# Fitting a nanobody to the helices of a DUF4364 protein

How can a binder cover a surface on which greasy and charged side chains lie side by side? Burying hydrocarbon is favorable, but burying a charge costs it its water, and a new partner must make up the loss. A largely helical site on a DUF4364 domain-containing protein from Eubacteriales poses this problem.

The target sequence, possibly one domain of the protein, is: MSEISIAESKIQILYLVDRAPGVSYHLLMEKCMESLYTDFFTFSRAYEELISGNLMDKSQSGAFAGDSVVGSTENLTLTDGGRAVLKDLMSSLSASLIQHLNETADTIIEEVSKNSGITASLELTEDNKYRVNLAYKGDGKPFSATLTVDDEETAMKLCKNWKECCTKASGELIKLITGS

The starting binder is a 125-residue nanobody: QVQLVESGGGLVQTGGSLRLSCAASGRTSIIYAIGWFRQAPGKEREFVSSIEWNGGNTFYANSVKGRFTISRDNAKNTVYLQMNSLKAEDTAVYYCAADVFFAIEPEDEGEYLYWGQGTQVTVSS

Predicted structure:
Amino acid sequence: MSEISIAESKIQILYLVDRAPGVSYHLLMEKCMESLYTDFFTFSRAYEELISGNLMDKSQSGAFAGDSVVGSTENLTLTDGGRAVLKDLMSSLSASLIQHLNETADTIIEEVSKNSGITASLELTEDNKYRVNLAYKGDGKPFSATLTVDDEETAMKLCKNWKECCTKASGELIKLITGS
Amino acid sequence: QVQLVESGGGLVQTGGSLRLSCAASGRTSIIYAIGWFRQAPGKEREFVSSIEWNGGNTFYANSVKGRFTISRDNAKNTVYLQMNSLKAEDTAVYYCAADVFFAIEPEDEGEYLYWGQGTQVTVSS
Repeated sequence: MSEISIAESKIQILYLVDRAPGVSYHLLMEKCMESLYTDFFTFSRAYEELISGNLMDKSQSGAFAGDSVVGSTENLTLTDGGRAVLKDLMSSLSASLIQHLNETADTIIEEVSKNSGITASLELTEDNKYRVNLAYKGDGKPFSATLTVDDEETAMKLCKNWKECCTKASGELIKLITGS
Repeated sequence: QVQLVESGGGLVQTGGSLRLSCAASGRTSIIYAIGWFRQAPGKEREFVSSIEWNGGNTFYANSVKGRFTISRDNAKNTVYLQMNSLKAEDTAVYYCAADVFFAIEPEDEGEYLYWGQGTQVTVSS
């Protein structure tokens, strides 16, 4: 059961996205539900109203950025309007709420740092196969792979699971090729 | 840090009138709208009326339309609810509330972040 209102959820979202620009929808939702006790319905309404009210933007999915790429899904930033509203609200927030929000934002930032440079995409090729592009730039040791698979289910599993497997996958490939 | 204080409640006979006031203090620059809600004993809190802080757009519940008028005095940071032709079913605790976002549904109490303590209105025959 949700213990917070839609208005309170909007505050949480604005604050967290300001602290962690580019956070993915799923990570934001997960942290709001786990750490701030927001139910999915309340979060979803607050999120949709912030987007439709032009206080928050979604960035393009799957595009390379020269400097950084965060996740393989939609990434969130505040608009100028959203930043202005949050700035006006800051003096109205209780110290305990601010502390909880900062703690939550710190976990988001830490998780984004671990996953920085992790990308996955798929595209349908002309011969009706799926080209899957996987990349990981963590710790300055880039790894990328392009795979062609016959079915969409396999392609989607590759993209979905890459984030969790990427650091192990490169090590296992090295072991395989070097004969260890 | 928006504080809201209601006043003007009391006992009135059917057909009479009352004017409620909602005085806002603190960081009132963040207020988008003020709404009035009411709660009768044993019932859920229900929307009465709202007014946008700037621009002056107003909304009314069907049960009070034509009888109640909401207004704002910018110089006093105060919102008024003029209640005319009062009926027994208007008996309730009346609350004002502040919306600090661009709420799409002003009648939904979940859109309001700050609430007053309420003022009792009793309509007797």

Numbering runs sequentially along each chain and follows no antibody scheme. Nothing here is measured in a laboratory: structures and outcomes alike come from computation.

At the start, the binder's CDR1 loop places Ile30 against target Asp88 and Leu89. From its CDR3 loop, Phe101 lies on a mostly nonpolar patch, while Glu105, Asp108 and Glu111 form salt bridges with target Arg45. Each design edits the best sequence so far, called the baseline, and is compared with it.

## Design 1: p.Tyr114Lys

Here p.Tyr114Lys, in CDR3, is examined. Predicted binding is essentially unaffected. The tyrosine only grazes target Ser92, whereas the lysine hydrogen-bonds to it. Such a bond may merely replace one that water already supplies. The baseline stays.

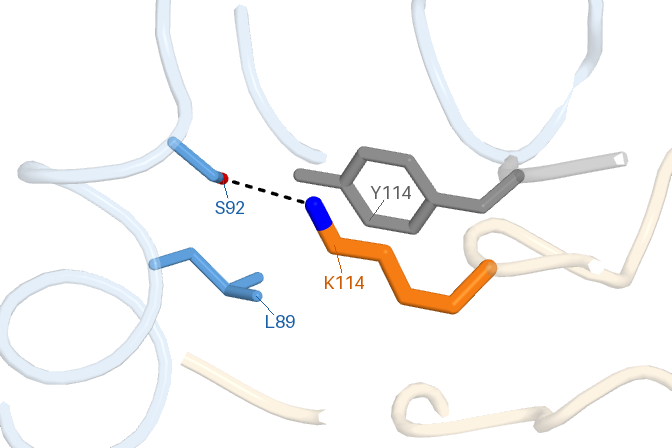
The p.Tyr114Lys edit near target Leu89 and Ser92, with the old side chain gray, the new one orange and target residues blue. The close-ups each come from a single predicted structure, whose polar contacts are dashed; a bond that most other predictions lack is treated as absent in the text.

## Design 2: p.Arg27Ile

The p.Arg27Ile edit in CDR1 greatly boosts predicted affinity. Arginine hardly reaches target Ser91, but isoleucine packs against target Asp88.

CDR3 responds too. Binder Phe101 gains target Leu55, and Phe102 gains packing on target Ser52 and a backbone hydrogen bond to target Lys10, although Gly110 loses its bond to target Ile6. The compact side chain may let both loops seat better. This design becomes the baseline.

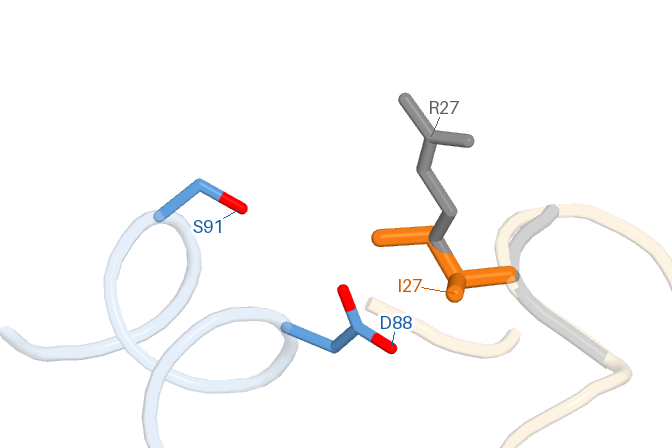
The p.Arg27Ile edit near target Asp88 and Ser91, with the old binder laid onto the new pose.

## Design 3: p.Ser29Gly and p.Ile30Leu

The sequence containing p.Ser29Gly and p.Ile30Leu, both in CDR1, is predicted to bind more tightly. Glycine gives up serine's faint contact with target Asp88. Leucine keeps isoleucine's packing on target Asp88 and Leu89 and adds Val85. Branching farther from the backbone may suit this surface, but glycine could also help the loop bend, so neither edit gets sole credit. Both are carried forward.

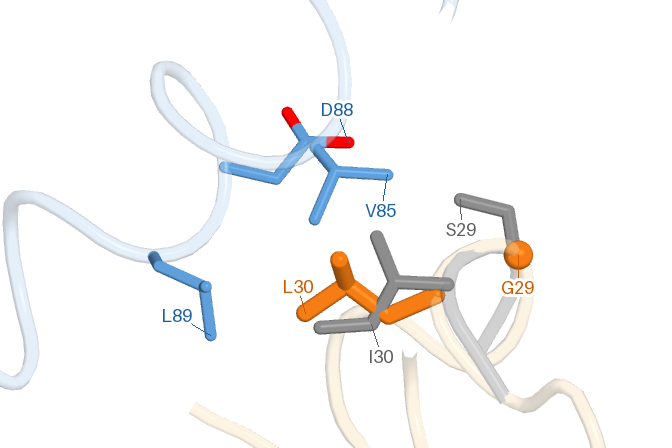
The p.Ser29Gly and p.Ile30Leu edits beside target Val85, Asp88 and Leu89.

## Design 4: p.Phe102Tyr and p.Ile104Leu

CDR3 is changed by p.Phe102Tyr and p.Ile104Leu. What follows is impaired predicted binding. Tyrosine keeps the backbone bond to target Lys10 and the packing on Ser52 and Gly53, but loses contact with Glu49. Leucine still packs on target Glu49, without isoleucine's backbone hydrogen bond to it. Even these conservative edits seem to loosen the fit around that glutamate, and the pair is dropped.

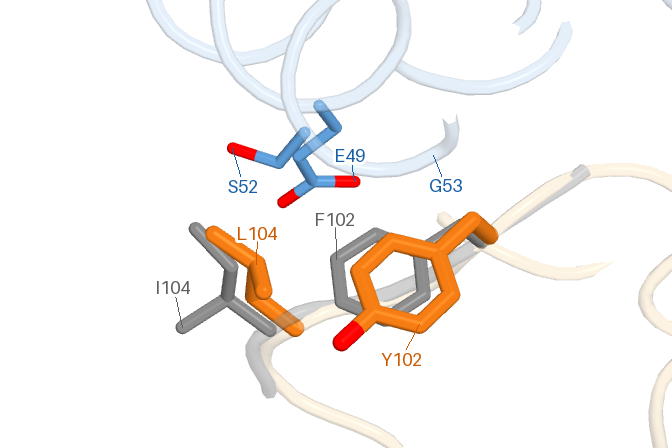
The p.Phe102Tyr and p.Ile104Leu edits beside target Glu49, Ser52 and Gly53.

## Design 5: p.Ile104Lys

For the p.Ile104Lys variant, predicted binding deteriorates. A lysine beside target Glu49 could in principle form a salt bridge, yet it only packs there, and the backbone hydrogen bond disappears. In this loop, a flexible side chain may hold the backbone less well than a β-branched one. The baseline keeps isoleucine.

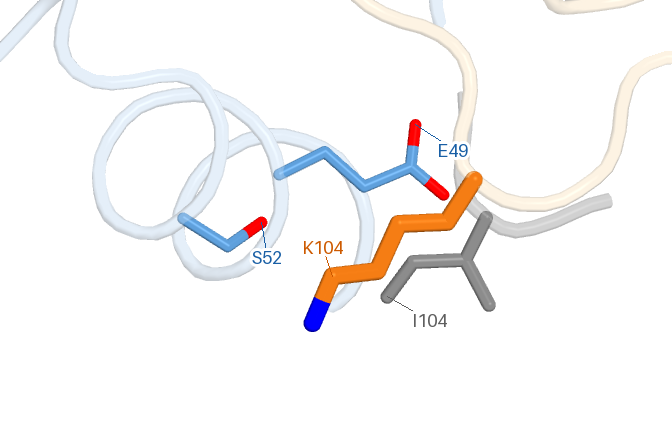
The p.Ile104Lys edit near target Glu49 and Ser52.

## Design 6: p.Leu30Ile and p.Phe101Leu

Here p.Leu30Ile and p.Phe101Leu are examined. Predicted binding is diminished. Back at position 30, isoleucine just brushes target Asp88. Phe101 spans target Ala7, Lys10, Ile11, Leu14, Leu55, Val85 and Leu89, whereas leucine reaches only Ala7, Lys10 and Leu89, adding a backbone bond to Lys10.

Binder Ile27, Ile104 and Leu113 also lose contacts. Thinner nonpolar coverage is a likely cause, though the blame cannot be divided. Neither edit is kept.

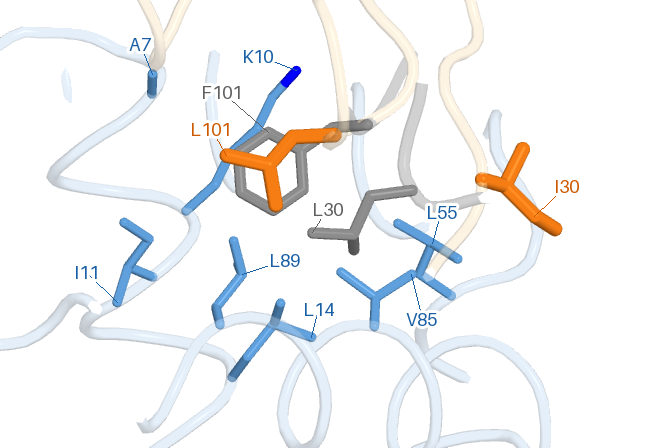
The p.Leu30Ile and p.Phe101Leu edits among target Ala7, Lys10, Ile11, Leu14, Leu55, Val85 and Leu89.

## Design 7: p.Ile104Lys and p.Glu111Gln

Together, p.Ile104Lys and p.Glu111Gln severely compromise predicted affinity, and no reliable binding arrangement emerges. In the baseline, binder Glu111 packs on target Ile6 and forms salt bridges with Lys10 and Arg45, despite lying near the like-charged Glu49. Glutamine has a similar shape but no charge. Because the lysine alone costs less, losing those bridges probably adds to the damage. The baseline stands.

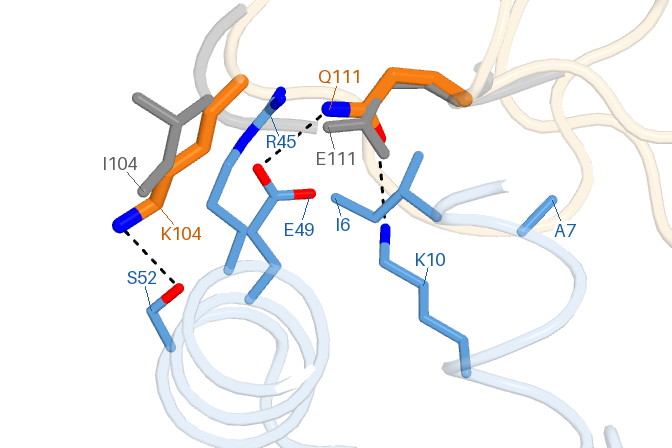
The p.Ile104Lys and p.Glu111Gln edits near target Ile6, Lys10, Arg45 and Glu49.

## Design 8: p.Leu30Lys and p.Gly110Thr

The sequence containing p.Leu30Lys and p.Gly110Thr is predicted to bind far more loosely, with no dependable placement on the target. Lysine puts a charge where leucine covers target Val85 and Leu89. Threonine adds bulk where glycine makes a backbone-to-backbone hydrogen bond with target Ala7. Either could be disruptive, and both are discarded.

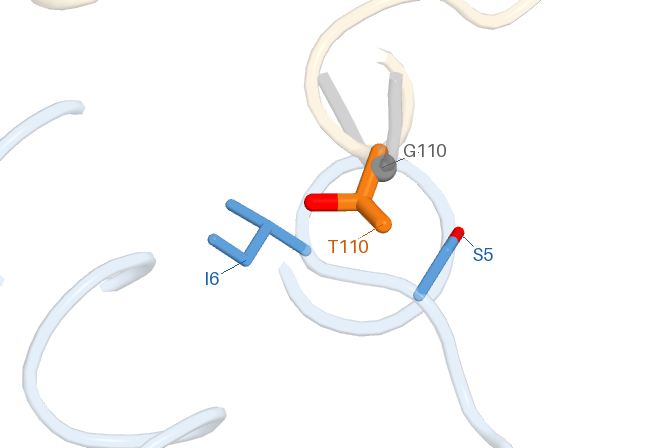
The p.Gly110Thr edit near target Ser5 and Ile6.

## Design 9: p.Val100Ile

CDR3 is changed by p.Val100Ile, and the predicted result is weaker binding. Both side chains pack on target Leu89. With isoleucine, however, binder Leu30 loses target Leu89 and binder Phe101 loses target Val85. The extra carbon seems to displace its neighbors, so valine stays.

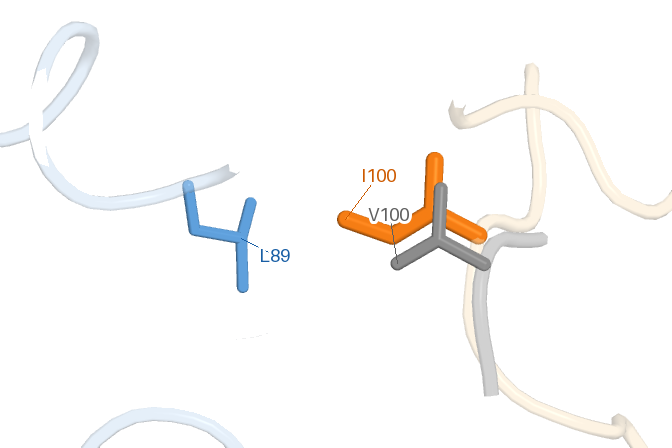
The p.Val100Ile edit beside target Leu89.

## Design 10: p.Ala103His and p.Tyr114Pro

For the variant with p.Ala103His and p.Tyr114Pro, predicted binding deteriorates sharply. Histidine, like alanine, scarcely meets target Glu49. In this baseline Tyr114 packs on target Leu89 and hydrogen-bonds to Ser92, and proline keeps only the packing.

Binder Val2 and Thr28 now engage target Asp88, while Ile27 and Leu30 lose it, and Leu30 also leaves target Leu89. This exchange of CDR1 packing for other contacts may explain the loss. The pair is rejected.

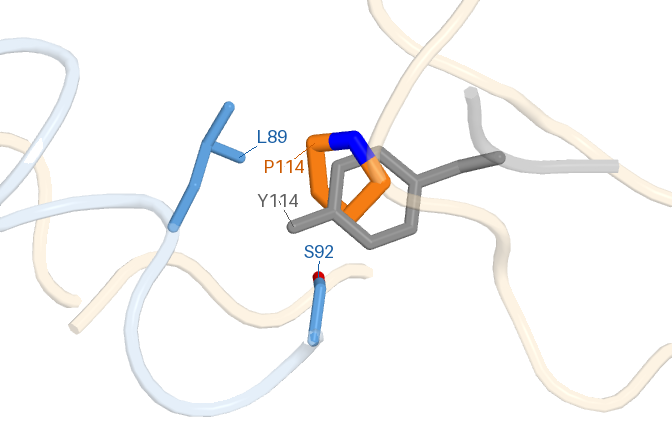
The p.Tyr114Pro edit near target Leu89 and Ser92.

## Design 11: p.Ile34Met and p.Ile104Phe

Here p.Ile34Met and p.Ile104Phe are examined. Predicted binding is greatly diminished. Position 34, in CDR1, has no lasting target contact with either side chain. Phenylalanine packs on target Glu49 and adds Ser52, but lacks the backbone bond to Glu49. Binder Ile27 and Leu30 again lose their hold around target Asp88 and Leu89, perhaps because one edit or both shift the loops. The baseline is unchanged.

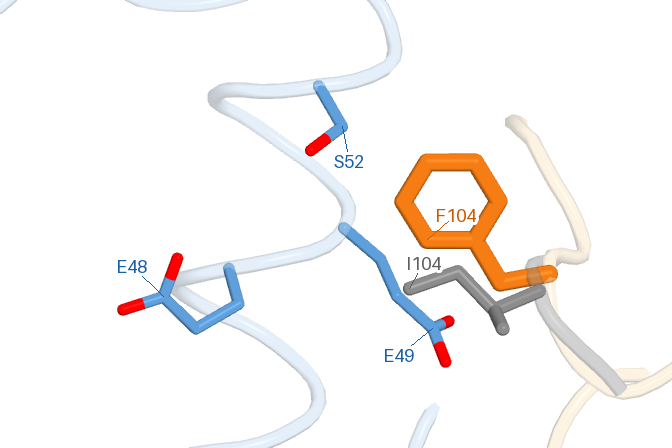
The p.Ile104Phe edit near target Glu48, Glu49 and Ser52.

## Design 12: p.Leu30Lys and p.Glu111Met

The p.Leu30Lys and p.Glu111Met edits heavily compromise predicted affinity, leaving the complex too uncertain to read contacts from. One adds charge at the largely nonpolar patch around target Val85 and Leu89, and the other removes the charge that pairs with target Lys10 and Arg45. Both mismatches are plausible causes, and neither edit is retained.

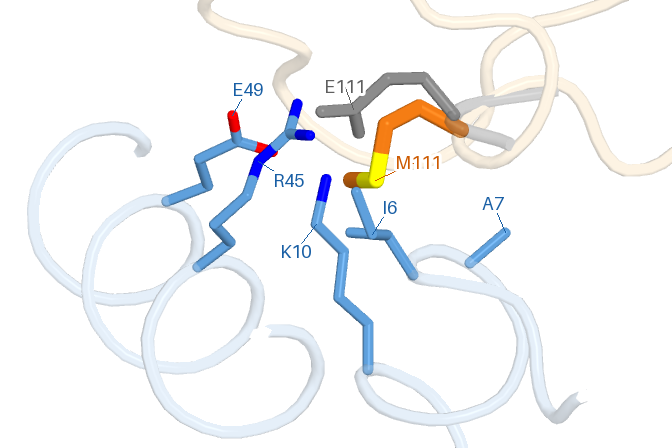
The p.Glu111Met edit near target Ile6, Lys10, Arg45 and Glu49, with the variant laid onto the baseline's pose.

## Design 13: p.Ala103Lys and p.Gly110Phe

The sequence containing p.Ala103Lys and p.Gly110Phe is predicted to bind much more loosely, and its position on the target is unresolved. Alanine makes little contact with target Glu49, so little is directly lost there. Glycine's backbone bond to target Ala7, however, requires a close approach that a ring could obstruct. That fits design 8, although neither design changes the glycine alone. Both edits are dropped.

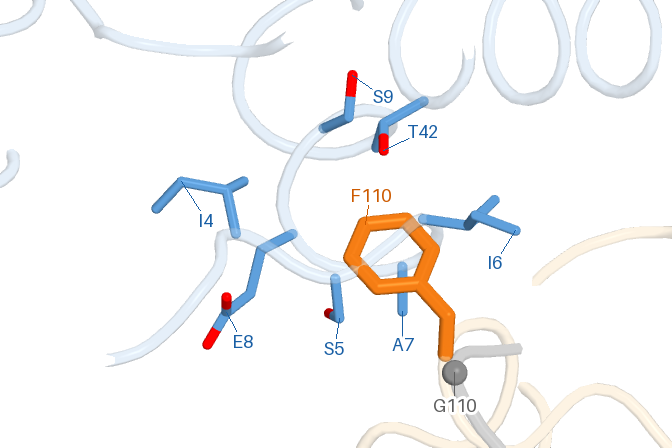
The p.Gly110Phe edit near target Ser5, Ile6 and Ala7, with the variant laid onto the baseline's pose.

## Design 14: p.Phe101Ile

The binder is changed by p.Phe101Ile, which impairs predicted binding. Of the broad patch under the ring, isoleucine touches only target Lys10 and Val85, and binder Ile27 slips off target Asp88. As design 6 also suggests, a smaller aliphatic side chain appears unable to fill this space. Phenylalanine remains.

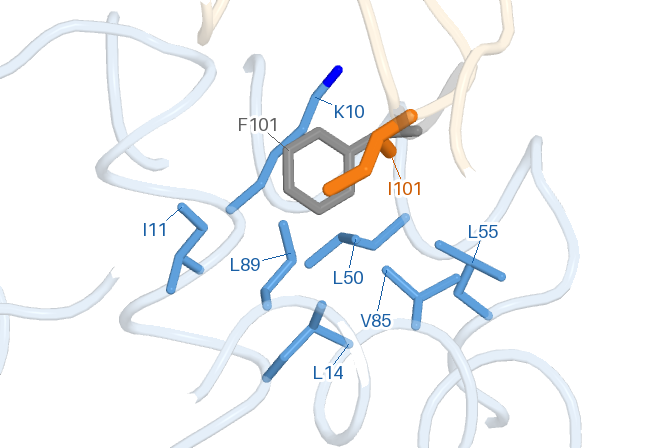
The p.Phe101Ile edit among target Lys10, Ile11, Leu14, Leu50, Leu55, Val85 and Leu89.

## Design 15: p.Glu105Tyr

For the p.Glu105Tyr variant, predicted binding improves. The glutamate's salt bridge with target Arg45 gives way to tyrosine packing, and binder Asp108 now packs on that arginine too. With Asp108 and Glu111 already supplying negative charge, another carboxylate may be worth less than a ring against arginine's flat guanidinium group. This design becomes the baseline.

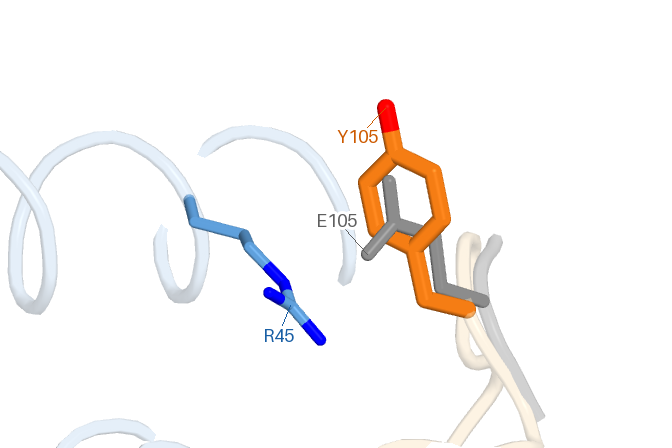
The p.Glu105Tyr edit beside target Arg45.

## Design 16: p.Ile104Lys

Here p.Ile104Lys is examined alongside Tyr105. Predicted binding is strongly diminished. Isoleucine packs on target Glu48 and Glu49 and makes a backbone bond to Glu49, but lysine retains only the Glu49 packing.

Binder Phe102 loses its bond to target Lys10 and its contact with Glu49, and binder Leu30 leaves target Leu89. Gly110 regains its bond to target Ile6, apparently too little to compensate. The edit is not kept.

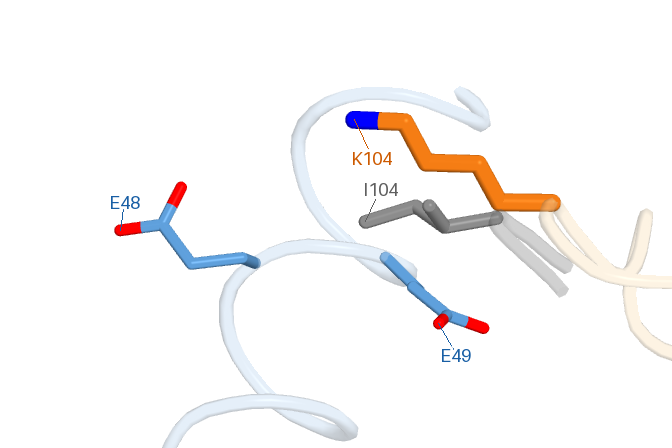
The p.Ile104Lys edit near target Glu48 and Glu49.

## Design 17: p.Asp99Ser and p.Ile104Lys

The p.Asp99Ser and p.Ile104Lys edits together boost predicted affinity. Position 99, in CDR3, makes no steady target contact before or after. Lysine gives up target Glu48, but this time keeps both the packing on Glu49 and the backbone bond to it. Binder Asp108 stops packing on target Arg45.

Only Ser99 separates this sequence from design 16, so it makes the difference when lysine is present, perhaps by altering the loop's shape or internal charge balance. The contacts do not reveal how, and serine is not tested alone. Both edits enter the baseline.

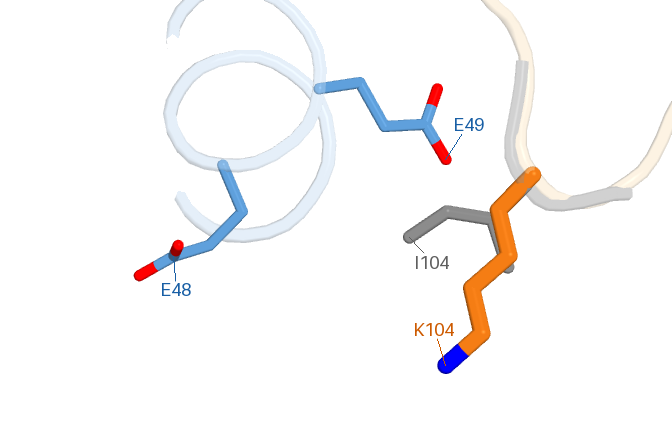
The p.Ile104Lys edit near target Glu48 and Glu49.

## Design 18: p.Phe102Gly and p.Tyr105Pro

The sequence containing p.Phe102Gly and p.Tyr105Pro is predicted to bind far more loosely, with no trustworthy model of the complex. Glycine removes the ring covering target Glu49, Ser52 and Gly53, and proline removes the one on target Arg45. Both may also reshape the CDR3 backbone. The baseline holds.

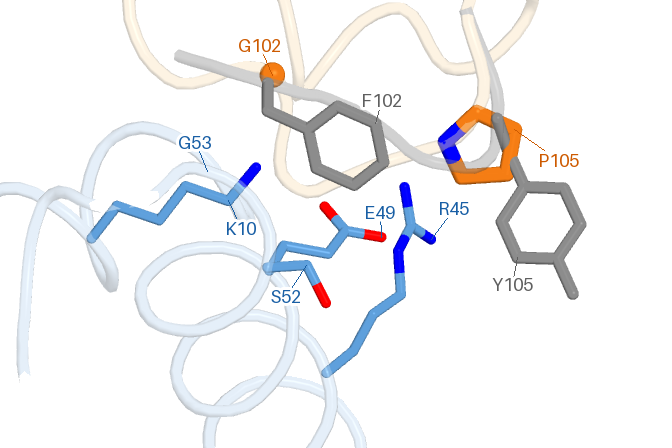
The p.Phe102Gly and p.Tyr105Pro edits near target Lys10, Arg45, Glu49, Ser52 and Gly53, with the variant laid onto the baseline's pose.

## What this target wants from a binder

Design 17 is the best overall, with a confidently modelled interface and far better predicted binding than the start. It carries p.Arg27Ile, p.Ser29Gly, p.Ile30Leu, p.Asp99Ser, p.Ile104Lys and p.Glu105Tyr.

Its sequence is: QVQLVESGGGLVQTGGSLRLSCAASGITGLIYAIGWFRQAPGKEREFVSSIEWNGGNTFYANSVKGRFTISRDNAKNTVYLQMNSLKAEDTAVYYCAASVFFAKYPEDEGEYLYWGQGTQVTVSS

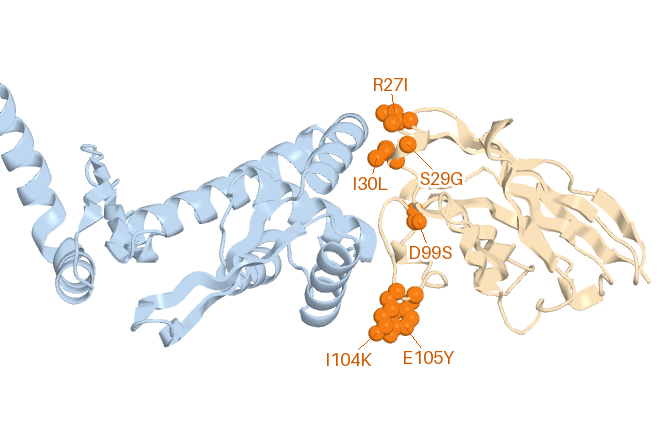
The whole final complex, with the target pale blue, the binder pale orange and side chains that differ from the start as orange spheres.

The predictions favor a nonpolar center. Binder Phe101 spreads its ring over target Ala7, Lys10, Ile11, Leu14, Leu50, Leu55 and Leu89, with Leu113 also covering Ala7 and Ile11. The binder's aliphatic Ile27, Leu30 and Val100 fit the stretch containing target Val85, Asp88 and Leu89.

Around the target's charges, they favor a mixture: binder Glu111 bridging Lys10 and Arg45, Asp108 pairing with Arg45, Tyr105 packing on it, and Phe102 covering Glu49, Ser52 and Gly53. Backbone bonds complete the fit, from binder Gly110 to target Ala7, Phe102 to Lys10, and position 104 to Glu49. That position suits isoleucine, or lysine when accompanied by Ser99.

The predictions disfavor shrinking Phe101, enlarging Val100 and introducing Lys104 while Asp99 remains. On the less certain evidence of paired edits, they also argue against charge at position 30, bulk at 110, a neutral residue at 111, proline at 114, and stripping the rings from 102 and 105.